The starting design was a 76-residue minibinder modelled against a bacterial GIY-YIG domain-containing protein.

Target: MKYVYIPKSELDPDRHYVGIASDLKDRLSKHNCGAVAHTAKFRPWAIKTYLAFSDHEKALAFEKYLKTASDRAFSKKQL

Starting design: MKKEILSPSESLEAVKEYKIVRAYLDKKTNLNLVDEDGRVFSLPMSDVKTEDDKTLLGEIILTIAMKYGIPIEVYQ

Structure prediction before any mutation:
């Protein structure tokens, strides 16, 4: 299983990112430990929305797609 | 039990207007949104062609994640 996931910041509820992982708990723990500089500022993170793919190629394609779409949506919503 | 096929822009309007309680990606790669009244709004991924359509799909999925906080079930 590959998971494409969208964590939401508990510190800033409008903050999110898009990720892919085989182990959501392990990956979330790394972000919440501050091991990933881009996300450490907005800890803690919670995952409520994810997609579980058995086809790893579909998971990778969807994650790439969502990252692009997320970047566009974030730019559109800037003040 | 009504199922409506929506465009990307109509689907974004639906997630904003209705209370979505379930979301799933079926085997044909349709994104299906179920509201609290049991209505199903279906966005075929084959209808997501232009860069604007792709941006709208991203907004739909982000709304699901940020407004509703529900999983998107994937059927394969």

The binder's second helix lay across a helical face of the target. Binder L57 and I61 met target Y65, F62 and L66, while binder E51 formed a salt bridge with target R72. Further along, binder A65 rested against target I6 and T49, and binder M66 reached target K8, D14 and H16. The binder's tail, from I70 to Q76, followed the target strand around Y50 to F53, making backbone hydrogen bonds and side-chain contacts.

Every structure and binding change described here was computed, not measured. Each mutant was made from the parent, meaning the best design up to that point, and compared with it. All substitutions are in the binder.

The first mutant, K54Y+T55D+I61F+P71E, brought a steep decline in predicted affinity. The model could not place it reliably on the target, so its new contacts were unknown. Binder I61 had fitted against target F62 and L66, where a rigid phenyl ring may have been too bulky. However, the other substitutions altered residues touching target Y65, R72 and Y50, and any could have contributed. The starting design remained the parent.

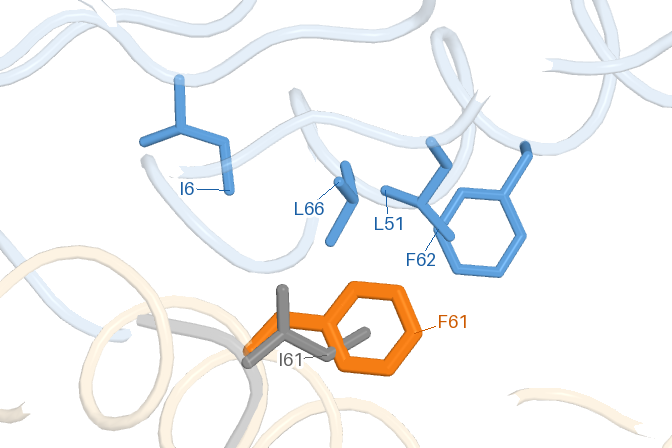
I61F overlaid on the parent's pose, with the old side chain in gray, the new one in orange and target I6, L51, F62 and L66 in blue. These views use one predicted model apiece and draw its polar contacts as dashes; the text counts only contacts that most of the models share.

With I20V+V21I+R39N+E51Q, predicted engagement with the target intensified greatly. Binder positions 20, 21 and 39 had no consistent target contact before or after. Neutral Q51 gave up the salt bridge to target R72 and only grazed target T68. Elsewhere, binder L25 gained contact with target F53 and F62, and binder L57 also reached target F62, while binder L62 lost target S70. Better burial of the two aromatic rings plausibly outweighed an exposed ion pair, although no single substitution could be credited. This mutant became the parent.

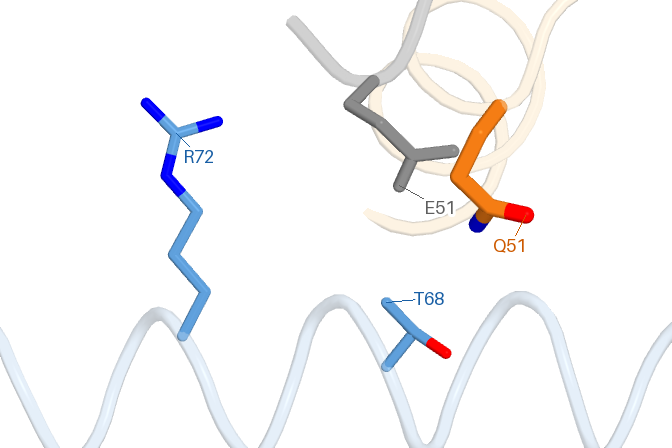
E51Q with target T68 and R72.

L56A left the design a weaker predicted binder. Neither leucine nor alanine at this helix position touched the target consistently. Yet binder L25 lost target F53 and F62, and binder L57 lost target F62. A contact from binder Q51 to target R72 and a backbone hydrogen bond between binder K54 and target Y65 appeared, evidently without compensating. The leucine may have helped hold the binding face in shape, and it was kept.

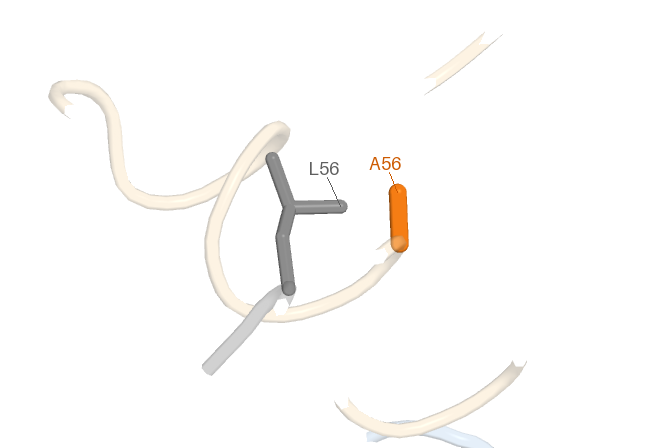
L56A, with no target residue near enough to draw.

The affinity of L25Y+M45F+I70V+I72Y appeared far lower than the parent's in the prediction, which gave no dependable binding arrangement. Three aliphatic side chains had become aromatic: binder L25 beside target F53 and F62, M45 at the edge of target F62, and I72 against target T49 and L51. Crowding was a reasonable suspicion, since rings need more room and adapt less easily. The mutant was set aside.

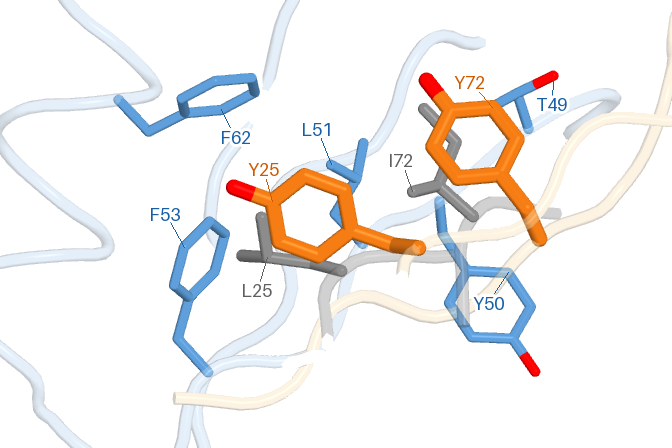
I72Y and L25Y with target T49, Y50, L51, F53 and F62.

When D52E was introduced, the modelled complex was weaker. The substitution kept the charge and added one methylene at a helix position that had no lasting target contact in either form. Binder L25 and L57 again lost their contacts with the target phenylalanines, while binder K54 and G58 gained backbone hydrogen bonds with target Y65, and binder L62 regained target S70. The contacts did not reveal why so small a change shifted the fit. D52 stayed.

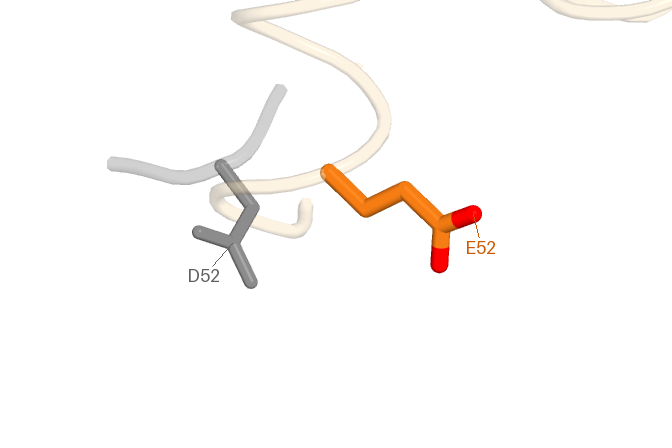
D52E, with no target residue close enough to show.

I61L+L62A+A65V+I72V produced a large drop in predicted affinity, and its position on the target was uncertain. All four residues stayed hydrophobic, but their shapes changed. Alanine shortened binder L62, which had reached target H16 and A69, while valine enlarged binder A65 against target I6 and T49. Binder I61 changed its branching and I72 lost a carbon. Greasiness alone was apparently insufficient, and the parent was retained.

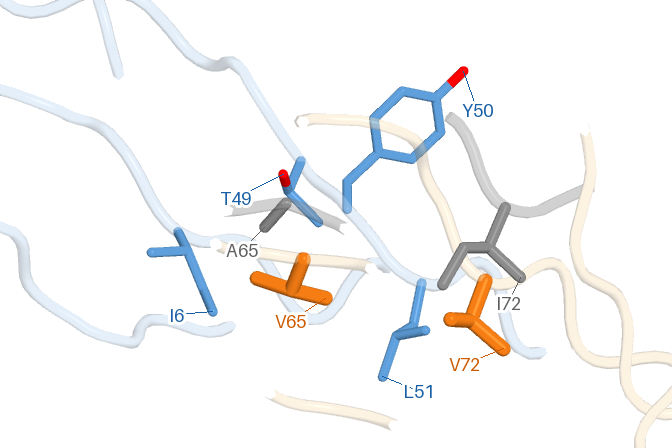
I72V and A65V with target I6, T49, Y50 and L51.

For L25V+L57N+I64T+I72Q, engagement faded sharply in the model, leaving no trustworthy complex. Binder L57 had covered target F62 and Y65, I64 had brushed target T49, and I72 had lain against target T49 and L51. All three became polar, while binder L25 was shortened. Burying polar groups without hydrogen-bond partners is costly, which may explain part of the loss. None of the four was kept.

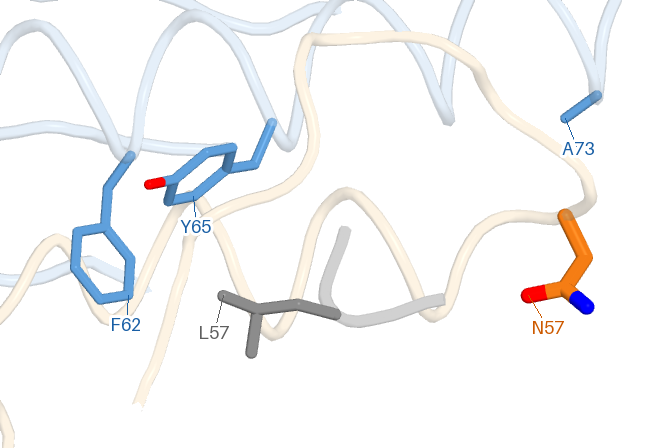
L57N overlaid on the parent's pose, with target F62, Y65 and A73.

M66H+I70H+P71N+V74F made the design a much weaker predicted binder, with no well-defined placement. These substitutions changed the end of the helix and the tail together. Binder M66 had extended along target K8, D14 and H16, and P71 had rested on target Y50. Removing proline could have loosened the tail, while phenylalanine may have overfilled the space binder V74 occupied beside target L51, A52 and F53. The parent stood.

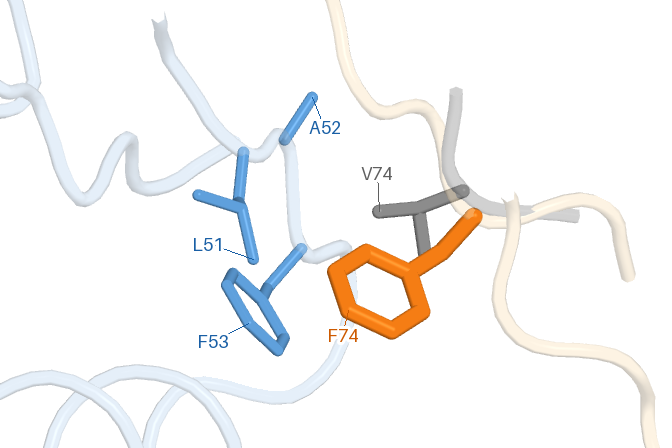
V74F with target L51, A52 and F53.

Compared with the parent, L25V+G58Q+L62Q+Q76L had far lower computed affinity and could not be docked convincingly. Binder Q76 had hydrogen-bonded to the backbone of target A52 and to target S54, a role that a leucine side chain cannot fill. Binder G58 had sat close to target Y65, L66 and A69, perhaps leaving little room for glutamine. With two hydrophobic contact residues also altered, the cause remained open, and the mutant was dropped.

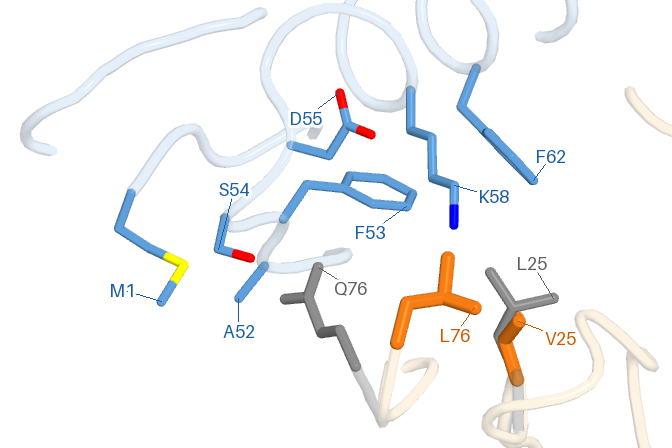
Q76L and L25V overlaid on the parent's pose, with target residues including A52, F53, S54 and F62.

With M45I alone, the predicted complex was much weaker. Methionine in this binder loop had only lightly touched target F62. Isoleucine made no consistent target contact, and binder L57 lost its contact with the same ring. A long, flexible side chain probably suited this spot better than one branched near the backbone, although the penalty was larger than the contacts would suggest. M45 was kept.

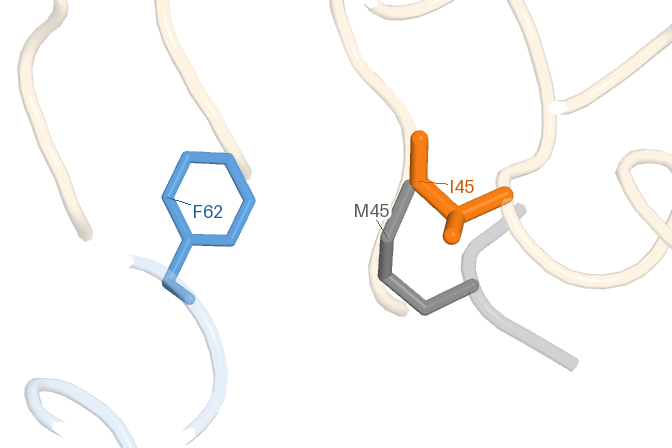
M45I with target F62.

L25I+T55S+I61T+I64Q caused a severe decline in predicted affinity, and no reliable complex emerged. Threonine put a hydroxyl where binder I61 had met target F62 and L66, and isoleucine reshaped binder L25 beside target F53 and F62. Both could have disturbed the hydrophobic patch, though the changes to binder T55, near target R72, and I64, near target T49, could not be excluded. The parent was unchanged.

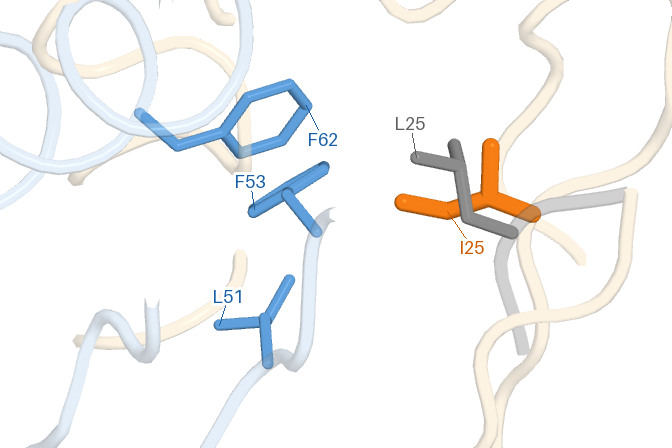
L25I overlaid on the parent's pose, with target L51, F53 and F62.

The modelled engagement of L25A+I61L+I70R+V74L fell steeply, with no settled orientation on the target. Alanine removed most of the binder side chain that had spanned target F53 and F62. The leucines changed the shapes presented to target F62 and L66 and to the target strand, and arginine added charge near target T49. Lost hydrophobic coverage was one plausible cause. These substitutions were discarded.

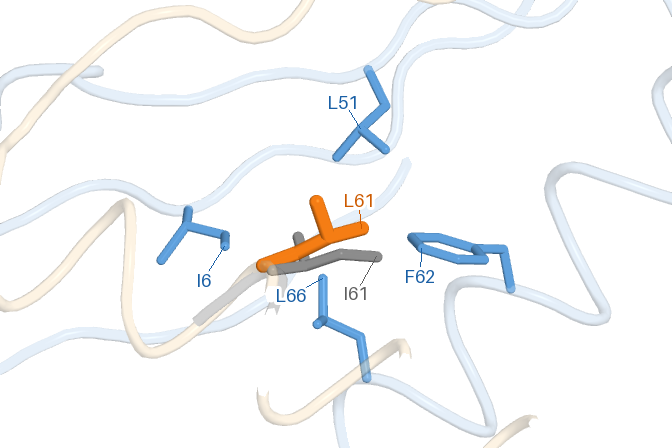
I61L with target I6, L51, F62 and L66.

L57Y+G58D+E59R+I70V left a far weaker binder by prediction, again without a credible placement. Three consecutive helix residues changed. Tyrosine enlarged binder L57 against target F62 and Y65, aspartate put a charge at G58 near target L66, and arginine reversed the charge of E59 near target A69. Crowding, or repulsion from nearby target R72, might have contributed. The parent was kept.

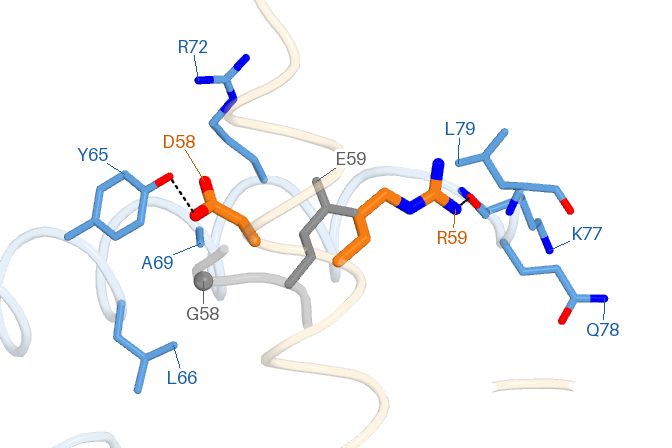
G58D and E59R with target residues including Y65, L66, A69 and R72.

The computed affinity of N32H was higher than the parent's. This position lay in the binder's third strand, and neither asparagine nor histidine made a consistent target contact. The contacts therefore did not explain the gain, which may have come indirectly through the binder's own fold. N32H was carried forward into the new parent.

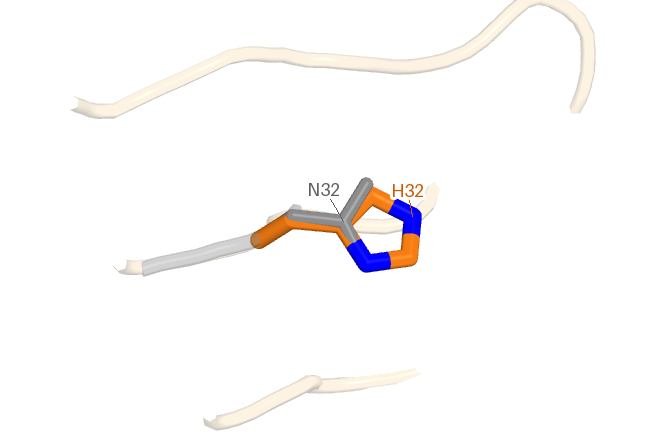
N32H, with no target residue within drawing range.

When I70V was introduced, the predicted complex was essentially no different. Both residues made the same backbone hydrogen bond with target T49, an interaction that should not need isoleucine's extra carbon. This suggested that I70V had not been the main problem in the earlier combinations containing it. With nothing gained, the parent kept I70.

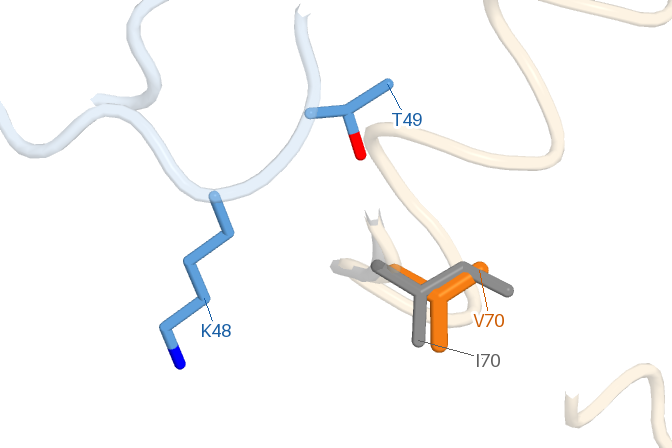
I70V with target K48 and T49.

L57Y+G69D+I72F+V74L gave a large fall in predicted affinity and no dependable structure for the complex. Binder I72 had paired its backbone with target Y50, while its side chain and V74 flanked target L51. Enlarging both might have pushed the tail off the strand. The bulkier residue at binder 57 and the loss of flexible G69, near target K48 and T49, were other candidates. The mutant was not adopted.

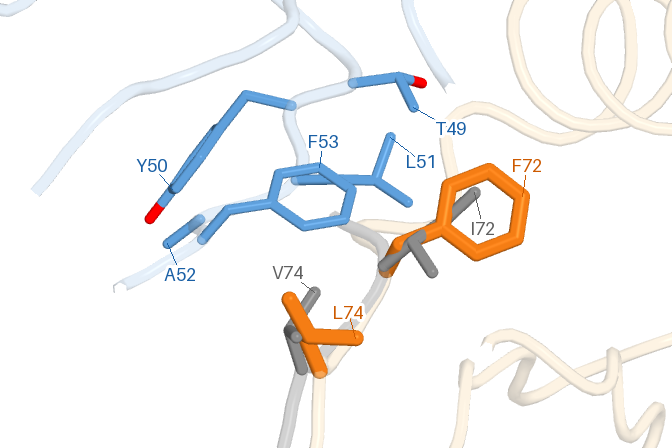
I72F and V74L with target T49 through F53.

Engagement was predicted to fade drastically for L25V+L57G+I61V+I72F, whose binding mode was unresolved. Binder L25, L57 and I61 had all touched target F62, and all three became smaller, probably leaving the ring poorly covered. Glycine could also have destabilized the helix, and phenylalanine added bulk beside target T49 and L51. The parent remained in place.

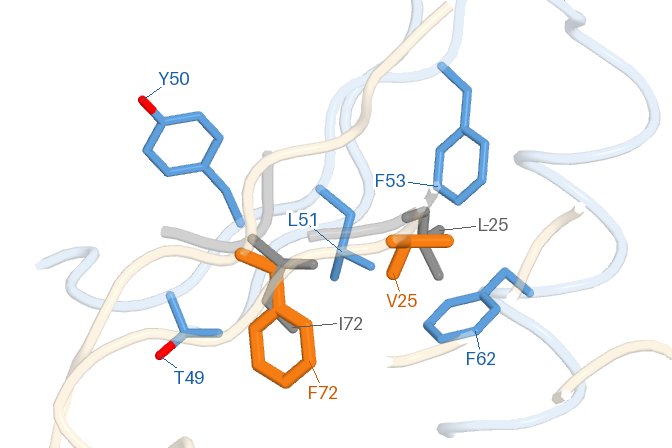
I72F and L25V with target T49, Y50, L51, F53 and F62.

T55E+A65Y+I70E+P71Y yielded a much weaker predicted binder that the model could not position with assurance. Binder A65 had nestled against target I6 and T49, where tyrosine would need far more space. Another tyrosine replaced binder P71 beside target Y50, and glutamates entered near target R72 and T49. A clash at binder position 65 was plausible but was not tested alone. The mutant was rejected.

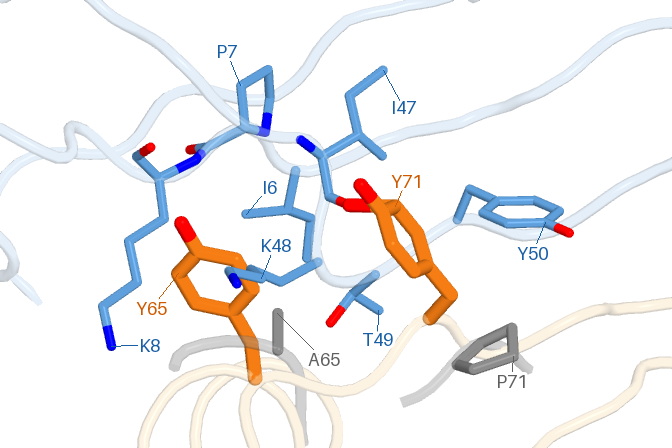
A65Y and P71Y with target residues including I6, K8, T49 and Y50.

M66R showed lower predicted affinity than the parent. Arginine preserved the backbone hydrogen bond with target K8 but lost methionine's side-chain contacts with target K8, D14 and H16. It formed no salt bridge with target D14, so a neutral, flexible chain seemed the better fit. Binder L25 also lost target F53, and binder T29 lost target F62 and a hydrogen bond to target K58. New contacts from binder K54, T55 and E59 to target Y65, R72 and A73, respectively, did not make up the difference. M66 was retained.

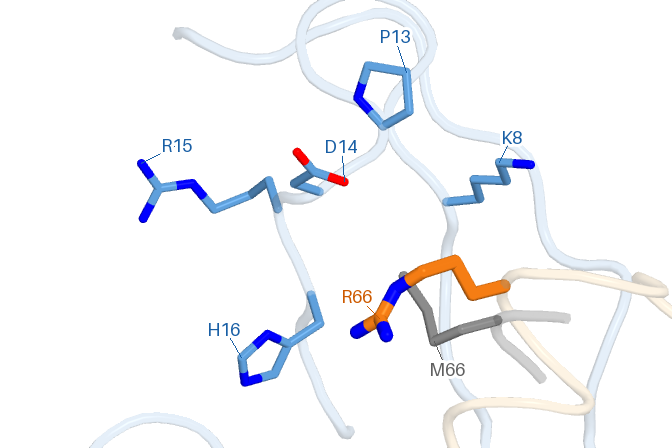
M66R with target K8, P13, D14, R15 and H16.

The best design overall was I20V+V21I+N32H+R39N+E51Q, predicted to bind far better than the start, with a confidently modelled interface.

Final design: MKKEILSPSESLEAVKEYKVIRAYLDKKTNLHLVDEDGNVFSLPMSDVKTQDDKTLLGEIILTIAMKYGIPIEVYQ

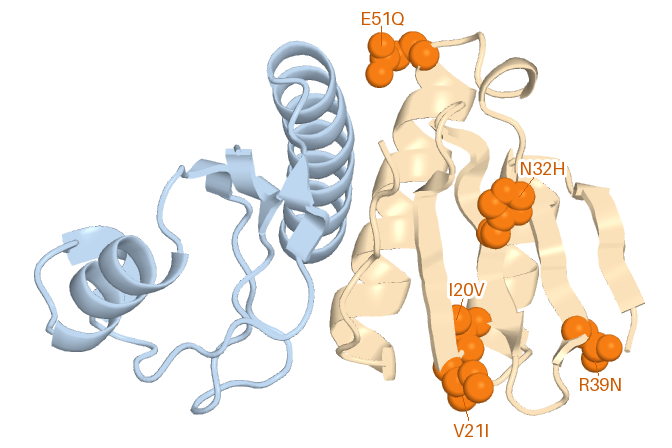
The final complex, with the target in pale blue, the binder in pale orange and the side chains that differ from the start as orange spheres.

Taken together, the predictions favored close hydrophobic coverage of target F53, F62, Y65 and L66. Leucines at binder 25 and 57, isoleucine at 61 and methionine at 45 supplied it, helped by T29. Along the helix, the favored design kept leucine at binder 62, a small alanine at 65 against target I6 and T49, and methionine at 66 beside target K8, D14 and H16. Target R72 ended up paired with binder E59, so the original salt bridge from position 51 appeared dispensable.

Along the target strand, the predictions favored backbone hydrogen bonds from binder 70 and 72, with either isoleucine or valine at 70. The tail also kept P71 against target Y50, aliphatic I72 and V74 beside target L51, and a polar Q76 bonding to target A52 and S54.

The models disfavored M45I, M66R and combinations that added bulk, polarity or gaps at the hydrophobic contacts, although those combinations did not isolate individual preferences. Residues outside the interface mattered too: predicted binding favored leucine at binder 56, aspartate at 52 and histidine at 32. The recurring warning sign was a change, even a distant one, that pulled the binder away from target F53 and F62.